Ranking antibody variants against a bacterial PH domain-containing protein

The target was a PH domain-containing protein from bacteria: MSKQSRFLCIGGFLNGSAVKDQGDSFICVENGKQVSYHKKEIFHQDSWHQDYYVCETTTEQQARNWVYDIRTD

The starting antibody Fv had a heavy chain (HC) and a light chain (LC), each numbered sequentially: VH: EVQLVESGAEVKKPGSSVKVSCKASGYTFRKYNIHWVRQAPGQGLEWMGGIIPIDGTTYYAQKFQGRVTITADESTSTAYMELSSLRSEDTAVYYCARSKIEMFTEMDVWGQGTTVTVSS VL: QSALTQPASVSGSLGQSVTISCTGTSSDPLVVDLFSWYQQHPGKAPNLMIYEDKRASGVSNRFSGSKSGNTASLTISGLQAEDEADYYCSSSAAPLTLVFGGGTKLTVL

All structures and outcomes here reflect a model's predictions about the interface, not laboratory measurements.

Round 1 tested LC P29L+L30N in CDR-L1. Pro29 had grazed the target's Lys20 and Gln22, while Leu30 had rested against its Val19, Gln22 and Phe26 and shared a backbone hydrogen bond with Lys20. Predicted affinity decreased. Leu29 only brushed Gln22, and Asn30 kept the backbone bond but lost the packing. A polar amide was probably a poor match for this largely hydrophobic patch, although neither mutation was tested alone.

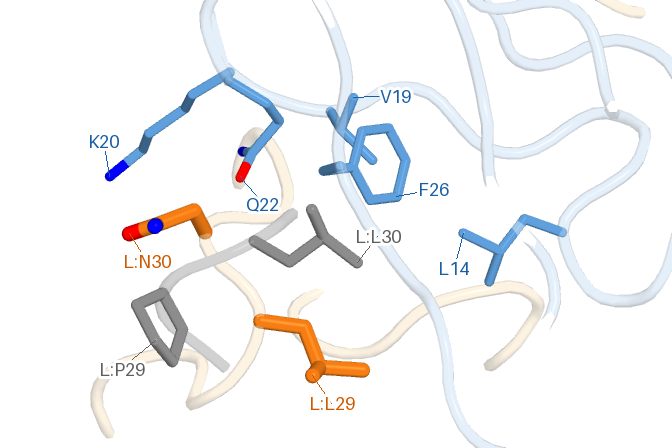
LC P29L+L30N near target Val19, Lys20, Gln22 and Phe26, with old side chains in gray, new ones in orange and target residues in blue. The close-ups each come from a single predicted structure, whose polar contacts are dashed; the text counts only contacts that most of the models share.

Round 2 returned to the starting design with LC V32S, replacing a valine that had touched the target's Arg6, Val19 and Lys20. The mutation was predicted to be neutral. Serine retained only the contact with Arg6, suggesting that the rest of valine's packing had contributed little.

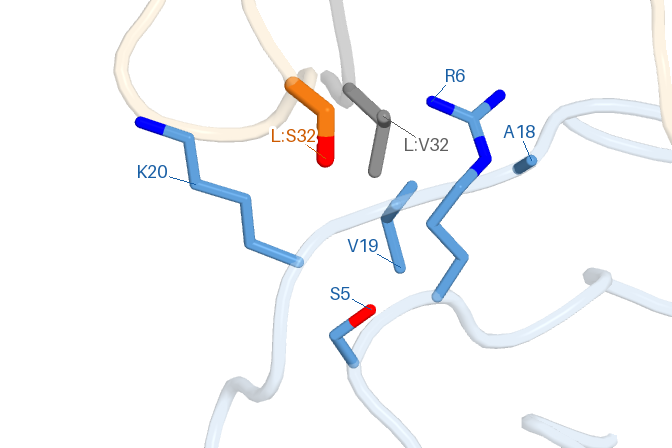
LC V32S beside target Arg6, Val19 and Lys20.

Round 3 changed the same valine and its neighbor with LC V31L+V32E. Val31 had made only glancing contact with the target's Ala18 and Lys20. Predicted affinity increased, and this variant became the best design so far. Leu31 remained as peripheral as valine, whereas Glu32 formed a salt bridge with target Arg6 and lay against Lys20. An acid between basic residues was the likelier source of the gain, since uncharged serine had made no appreciable difference there.

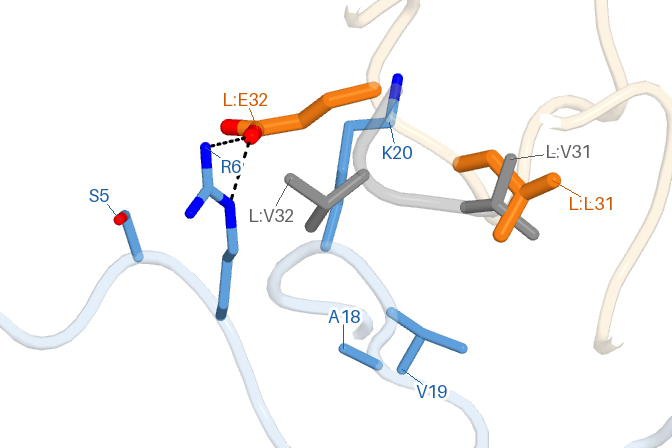
LC V31L+V32E with target Arg6, Ala18, Val19 and Lys20.

Round 4 combined HC R30M + LC L30R. HC Arg30 had leaned on target Asp69 and hydrogen-bonded to its backbone, and LC Leu30 had covered the patch around target Phe26. By the model, the variant was far less likely to bind. Methionine found no steady partner, the new LC arginine reached Val19 and Gln22 but not Phe26, and HC Lys31 lost a salt bridge to target Asp73. Either the charge on a hydrophobic patch or the disturbance in CDR-H1 could have been responsible.

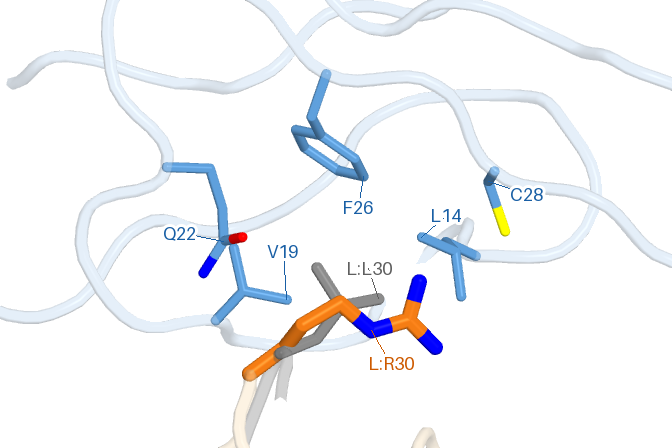
LC L30R among target Leu14, Val19, Gln22 and Phe26.

In round 5, HC M103E replaced a CDR-H3 methionine that had only skimmed target Arg6. It was predicted to be beneficial and was carried forward. Glu103 made a salt bridge with Arg6, and LC Glu32 now also packed against that arginine. With no second mutation involved, the gain belonged to this one, probably because arginine's broad, positively charged guanidinium group can engage several carboxylates at once.

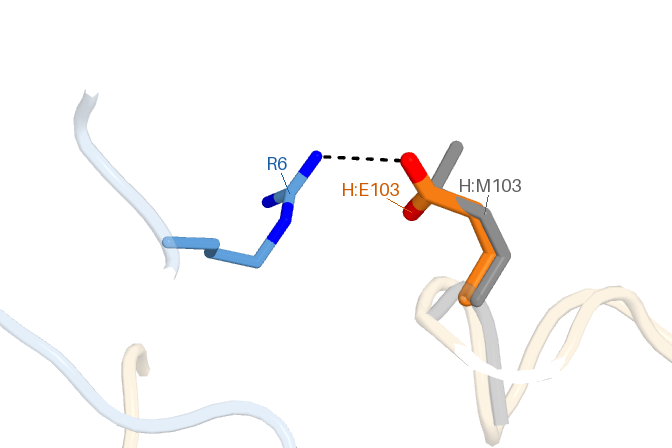
HC M103E next to target Arg6.

Round 6 paired HC D55L + LC L31V. Asp55, in CDR-H2, had hydrogen-bonded to the target's Asn15 and Trp66, while LC Leu31 had lightly touched its Ala18 and Lys20. Predicted affinity increased, and both mutations were kept, returning LC position 31 to valine with the same faint contacts. Leu55 nestled against Asn15, Trp66 and Ile70. Nearby, HC Ile52 gained contact with target Gly16, and HC Thr57 bonded to the backbone of Asn15. Leucine probably suited the nonpolar tryptophan and isoleucine better than aspartate, whose charge is costly to remove from water.

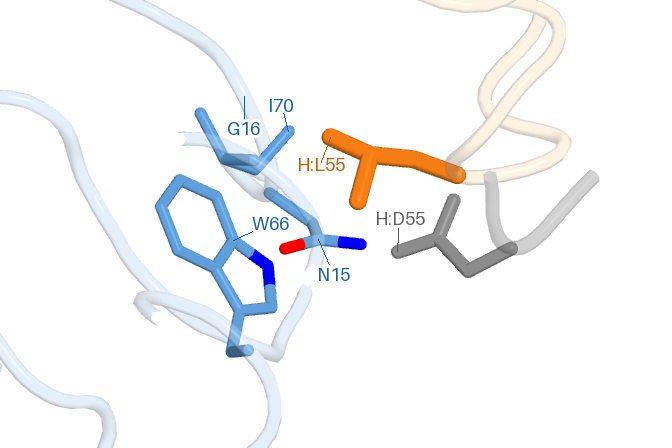
HC D55L with target Asn15, Gly16, Trp66 and Ile70.

Round 7 introduced HC I101V + LC Y51K. In the best design so far, Ile101 of CDR-H3 sat against target Leu8, and the framework residue Tyr51 just reached target Arg6. Predicted affinity decreased sharply. Val101 contacted the target's Trp66 and Ile70 instead, Lys51 made no lasting contact, and HC Lys31 lost its bonds to target Ile70, Thr72 and Asp73. The shorter side chain may have shifted the heavy chain's fit, or lysine may have added unwelcome positive charge near Arg6.

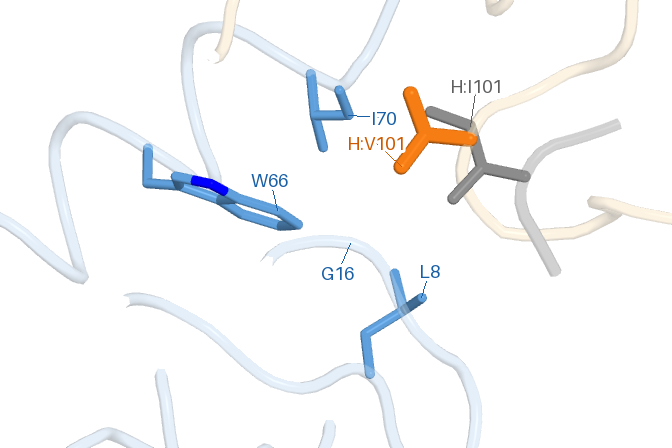
HC I101V near target Leu8, Gly16, Trp66 and Ile70.

Round 8 tried HC I101T + LC L96D, changing the isoleucine on target Leu8 and a CDR-L3 leucine that had rested on target Ser17. The pair was predicted to be strongly deleterious. The model could not place the antibody with confidence, so there were no contacts to explain the result. Making both hydrophobic positions polar may have removed too much packing.

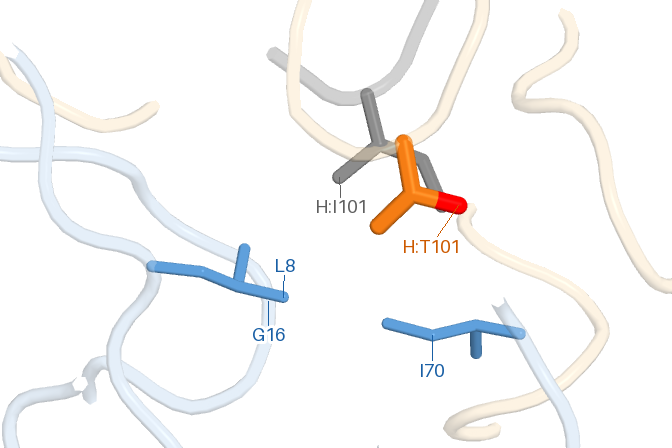
HC I101T with target Leu8, Gly16 and Ile70.

HC K31D+L55G followed in round 9. Lys31, in CDR-H1, had formed the salt bridge with target Asp73 and hydrogen bonds to the backbone of Ile70 and Thr72, while Leu55 had covered Asn15, Trp66 and Ile70. The model judged this variant much less likely to bind. Asp31 merely grazed target Arg71, and Gly55 held no steady contact. Reversing a charge near Asp73 and removing a well-packed side chain could each have been costly.

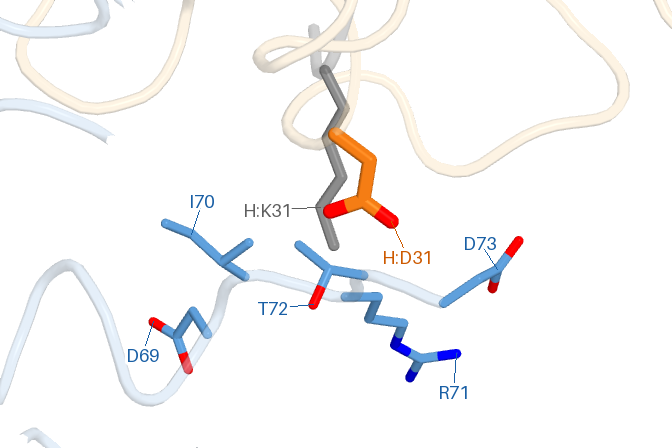
HC K31D alongside target residues Asp69 through Asp73.

Round 10 made the single mutation HC R30S. By this stage, Arg30 had only a slight contact with target Thr72. Predicted affinity was essentially unchanged, and the mutation was not kept. Serine did not engage the target, and HC Lys31 traded its hydrogen bond to Ile70 for packing. Arg30 thus seemed dispensable here, hinting that LC L30R had mattered more in round 4, though Arg30 had been more involved in that earlier design.

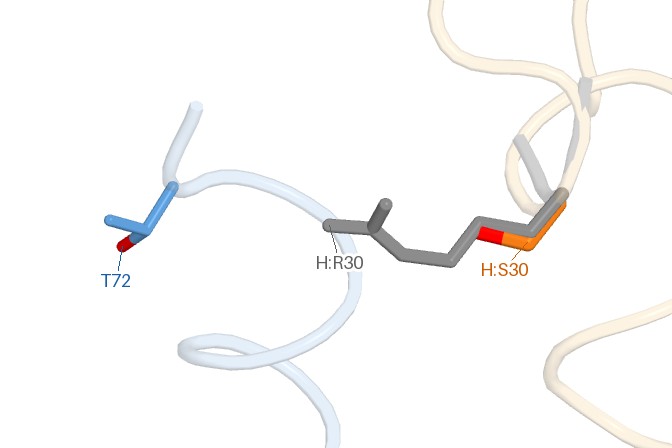
HC R30S near target Thr72.

Round 11 placed tryptophans in CDR-L1 with LC L30W+V31W. Leu30 had packed against the target's Val19, Gln22 and Phe26, and Val31 had brushed its Ala18 and Lys20. A large decrease in predicted affinity followed. Trp30 touched target Leu14, Val19 and Phe26, and Trp31 spread over Ser17, Ala18 and Val19. However, the backbone bond at LC position 30 moved from Lys20 to Gln22, and LC Pro29, LC Leu96 and HC Thr57 all lost interactions. The bulky rings apparently found contacts at the expense of the surrounding fit.

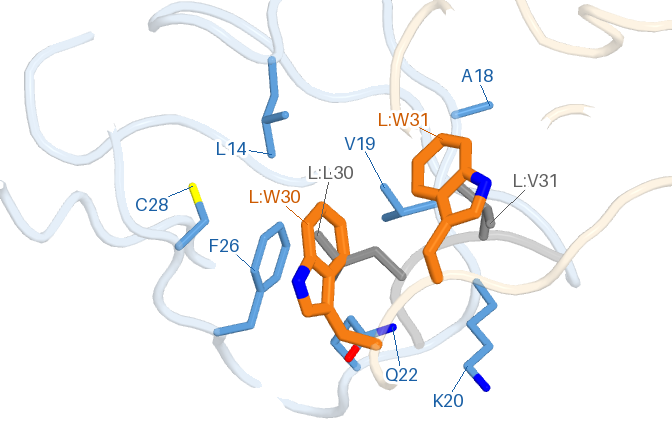
LC L30W+V31W with target Leu14, Ala18, Val19, Lys20, Gln22 and Phe26.

Round 12 examined HC K31D + LC E52R. Lys31 had been paired with target Asp73, and Glu52 of CDR-L2 with target Arg6. Binding became far less likely, by the model. No reliable arrangement of the complex emerged, leaving only a chemical inference: each mutation gave an antibody residue the same charge as its former salt-bridge partner.

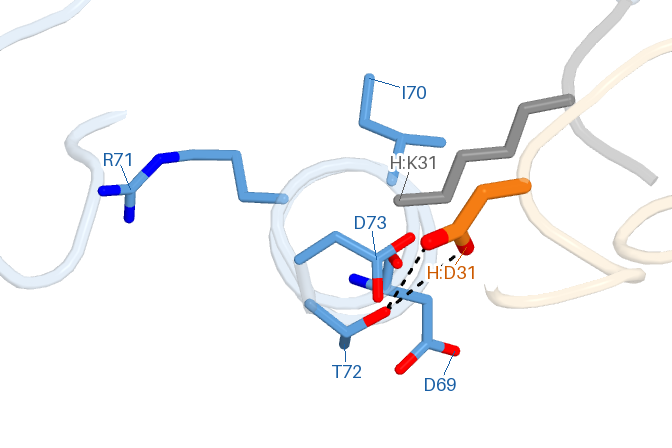
HC K31D and the target stretch from Asp69 to Asp73.

In round 13, the mutations were HC L55P + LC E32S. Leu55 had lain against the target's Asn15, Trp66 and Ile70, and Glu32 had bridged to its Arg6 and touched Lys20. Predicted affinity decreased steeply. Pro55 reached only Trp66, while Ser32 touched Arg6 without a salt bridge, and HC Lys31 and Thr57 lost hydrogen bonds to the target backbone. Serine had been tolerated in place of valine in round 2, but here it removed a charge pair, which probably added to the cost of reduced packing in CDR-H2.

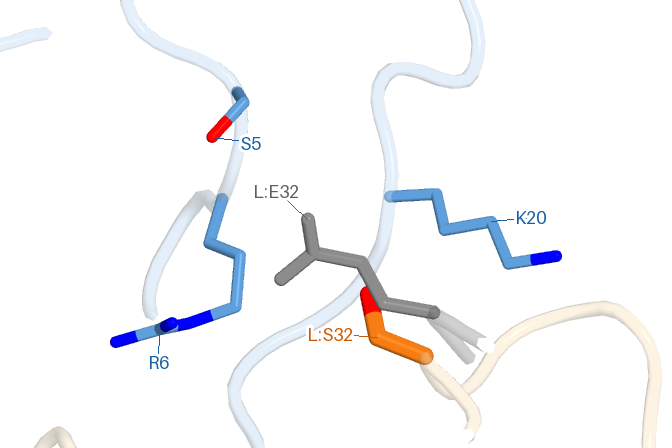
LC E32S beside target Ser5, Arg6 and Lys20.

Round 14 tested LC P29S+V31D. Pro29 had made a backbone hydrogen bond to target Gln22, and Val31 had sat at the fringe of target Ala18 and Lys20. The combination was predicted to be deleterious. Ser29 preserved the bond and Asp31 only skimmed Lys20, while LC Glu32 lost its packing against that lysine. These small changes explained little, although losing proline's rigidity may have loosened the loop, here and in round 1.

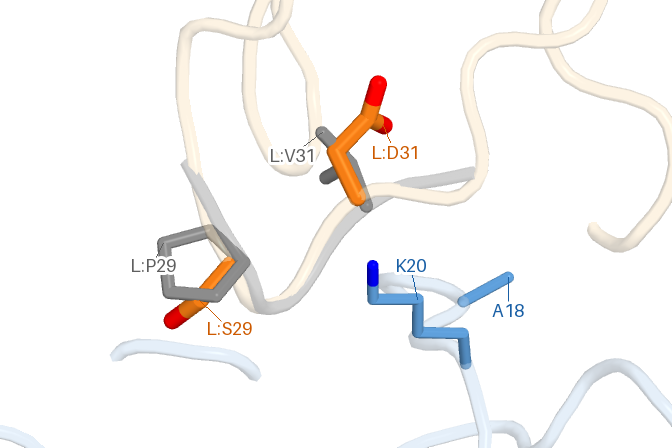
LC P29S+V31D near target Ala18 and Lys20.

Round 15 altered CDR-H2 with HC L55S+T57I. Thr57 had hydrogen-bonded to both the side chain and the backbone of target Asn15, next to where Leu55 met Trp66 and Ile70. The variant was much less likely to bind, according to the model. Ser55 scarcely reached Asn15, and Ile57 rested on it without hydrogen bonds. The site seemed to favor a hydrophobic residue at 55 and a hydroxyl at 57, and this pair had inverted that arrangement.

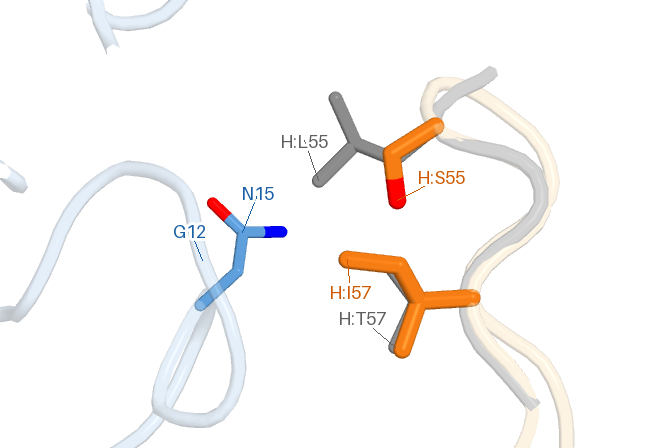
HC L55S+T57I with target Gly12 and Asn15, the previous antibody overlaid on the new pose.

Round 16 brought LC L30I+E32R, changing the leucine on the target's Val19, Gln22 and Phe26 and the glutamate paired with its Arg6. These mutations were predicted to be highly deleterious. Ile30 kept the backbone bond to target Lys20 but no longer reached Phe26. Arg32 lay against Arg6 and Lys20, bringing its positive charge close to that of Arg6. Repulsion was a likely cause, perhaps compounded by isoleucine's different branching.

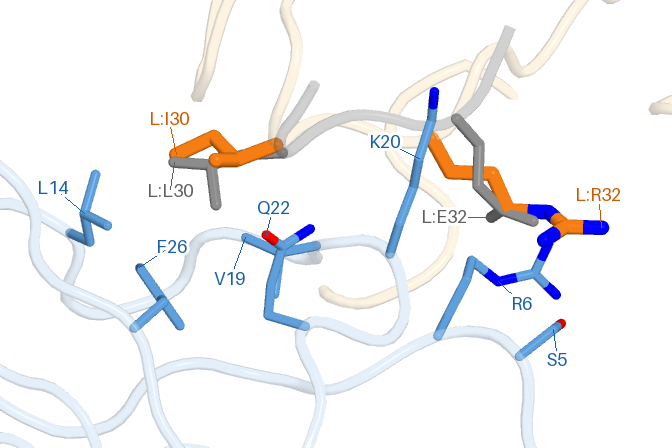
LC L30I+E32R among target Arg6, Val19, Lys20, Gln22 and Phe26.

Round 17 combined HC K31F + LC L34Q. Lys31 had held the target's Ile70, Thr72 and Asp73, while Leu34 of CDR-L1 had made marginal contact with target Arg6. Predicted affinity decreased greatly. Phe31 packed against Ile70 and Gln34 against Arg6, but the lysine's polar bonds were gone, and HC Leu55 slipped off Ile70. An aromatic ring probably could not stand in for the charged amine, though the glutamine may have contributed too.

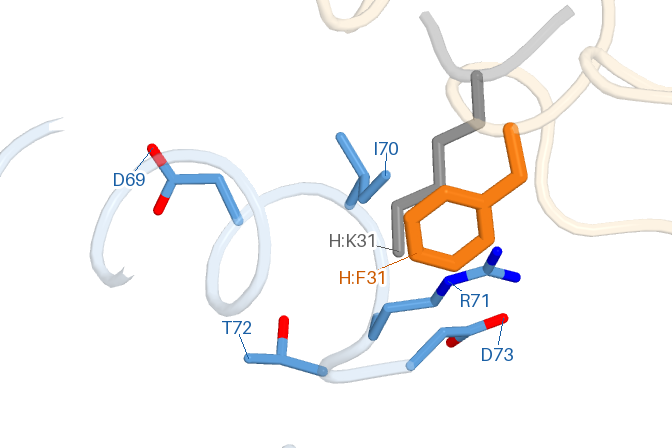
HC K31F beside target residues Asp69 through Asp73.

The best design overall was the one from round 6, which differed from the start by HC D55L+M103E and LC V32E. By the model, it was far more likely to bind than the starting design, and its interface was predicted with moderate confidence.

Its sequence was: VH: EVQLVESGAEVKKPGSSVKVSCKASGYTFRKYNIHWVRQAPGQGLEWMGGIIPILGTTYYAQKFQGRVTITADESTSTAYMELSSLRSEDTAVYYCARSKIEEFTEMDVWGQGTTVTVSS VL: QSALTQPASVSGSLGQSVTISCTGTSSDPLVEDLFSWYQQHPGKAPNLMIYEDKRASGVSNRFSGSKSGNTASLTISGLQAEDEADYYCSSSAAPLTLVFGGGTKLTVL

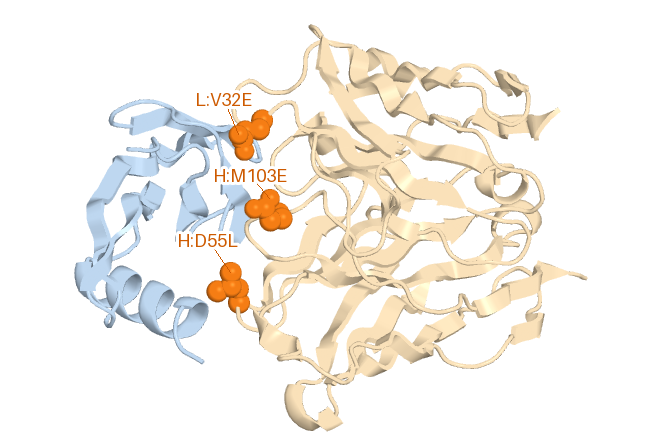
The whole final complex, with the target in pale blue, the antibody in pale orange and side chains that differ from the start as orange spheres.

Against this target, the predictions favored acidic side chains around Arg6, supplied by HC Glu103, LC Glu32 and LC Glu52. They also favored complementary charges near the target's C-terminal end, where HC Lys31 met Asp73 and HC Glu102, which was never varied, met Arg71. Hydrophobic sites were best served by medium-sized aliphatic residues: HC Leu55 on target Trp66 and Ile70, HC Ile101 on Leu8, and LC Leu30 on Val19 and Phe26. HC Thr57 offered a small hydrogen-bonding partner for target Asn15, while HC position 30 tolerated serine.

The predictions disfavored positive charge near target Arg6, loss of HC Lys31 or LC Pro29, smaller or polar residues at the hydrophobic sites, and bulky rings in CDR-L1. Those cautions came from paired mutations, so they were firmer as a pattern than for any single position.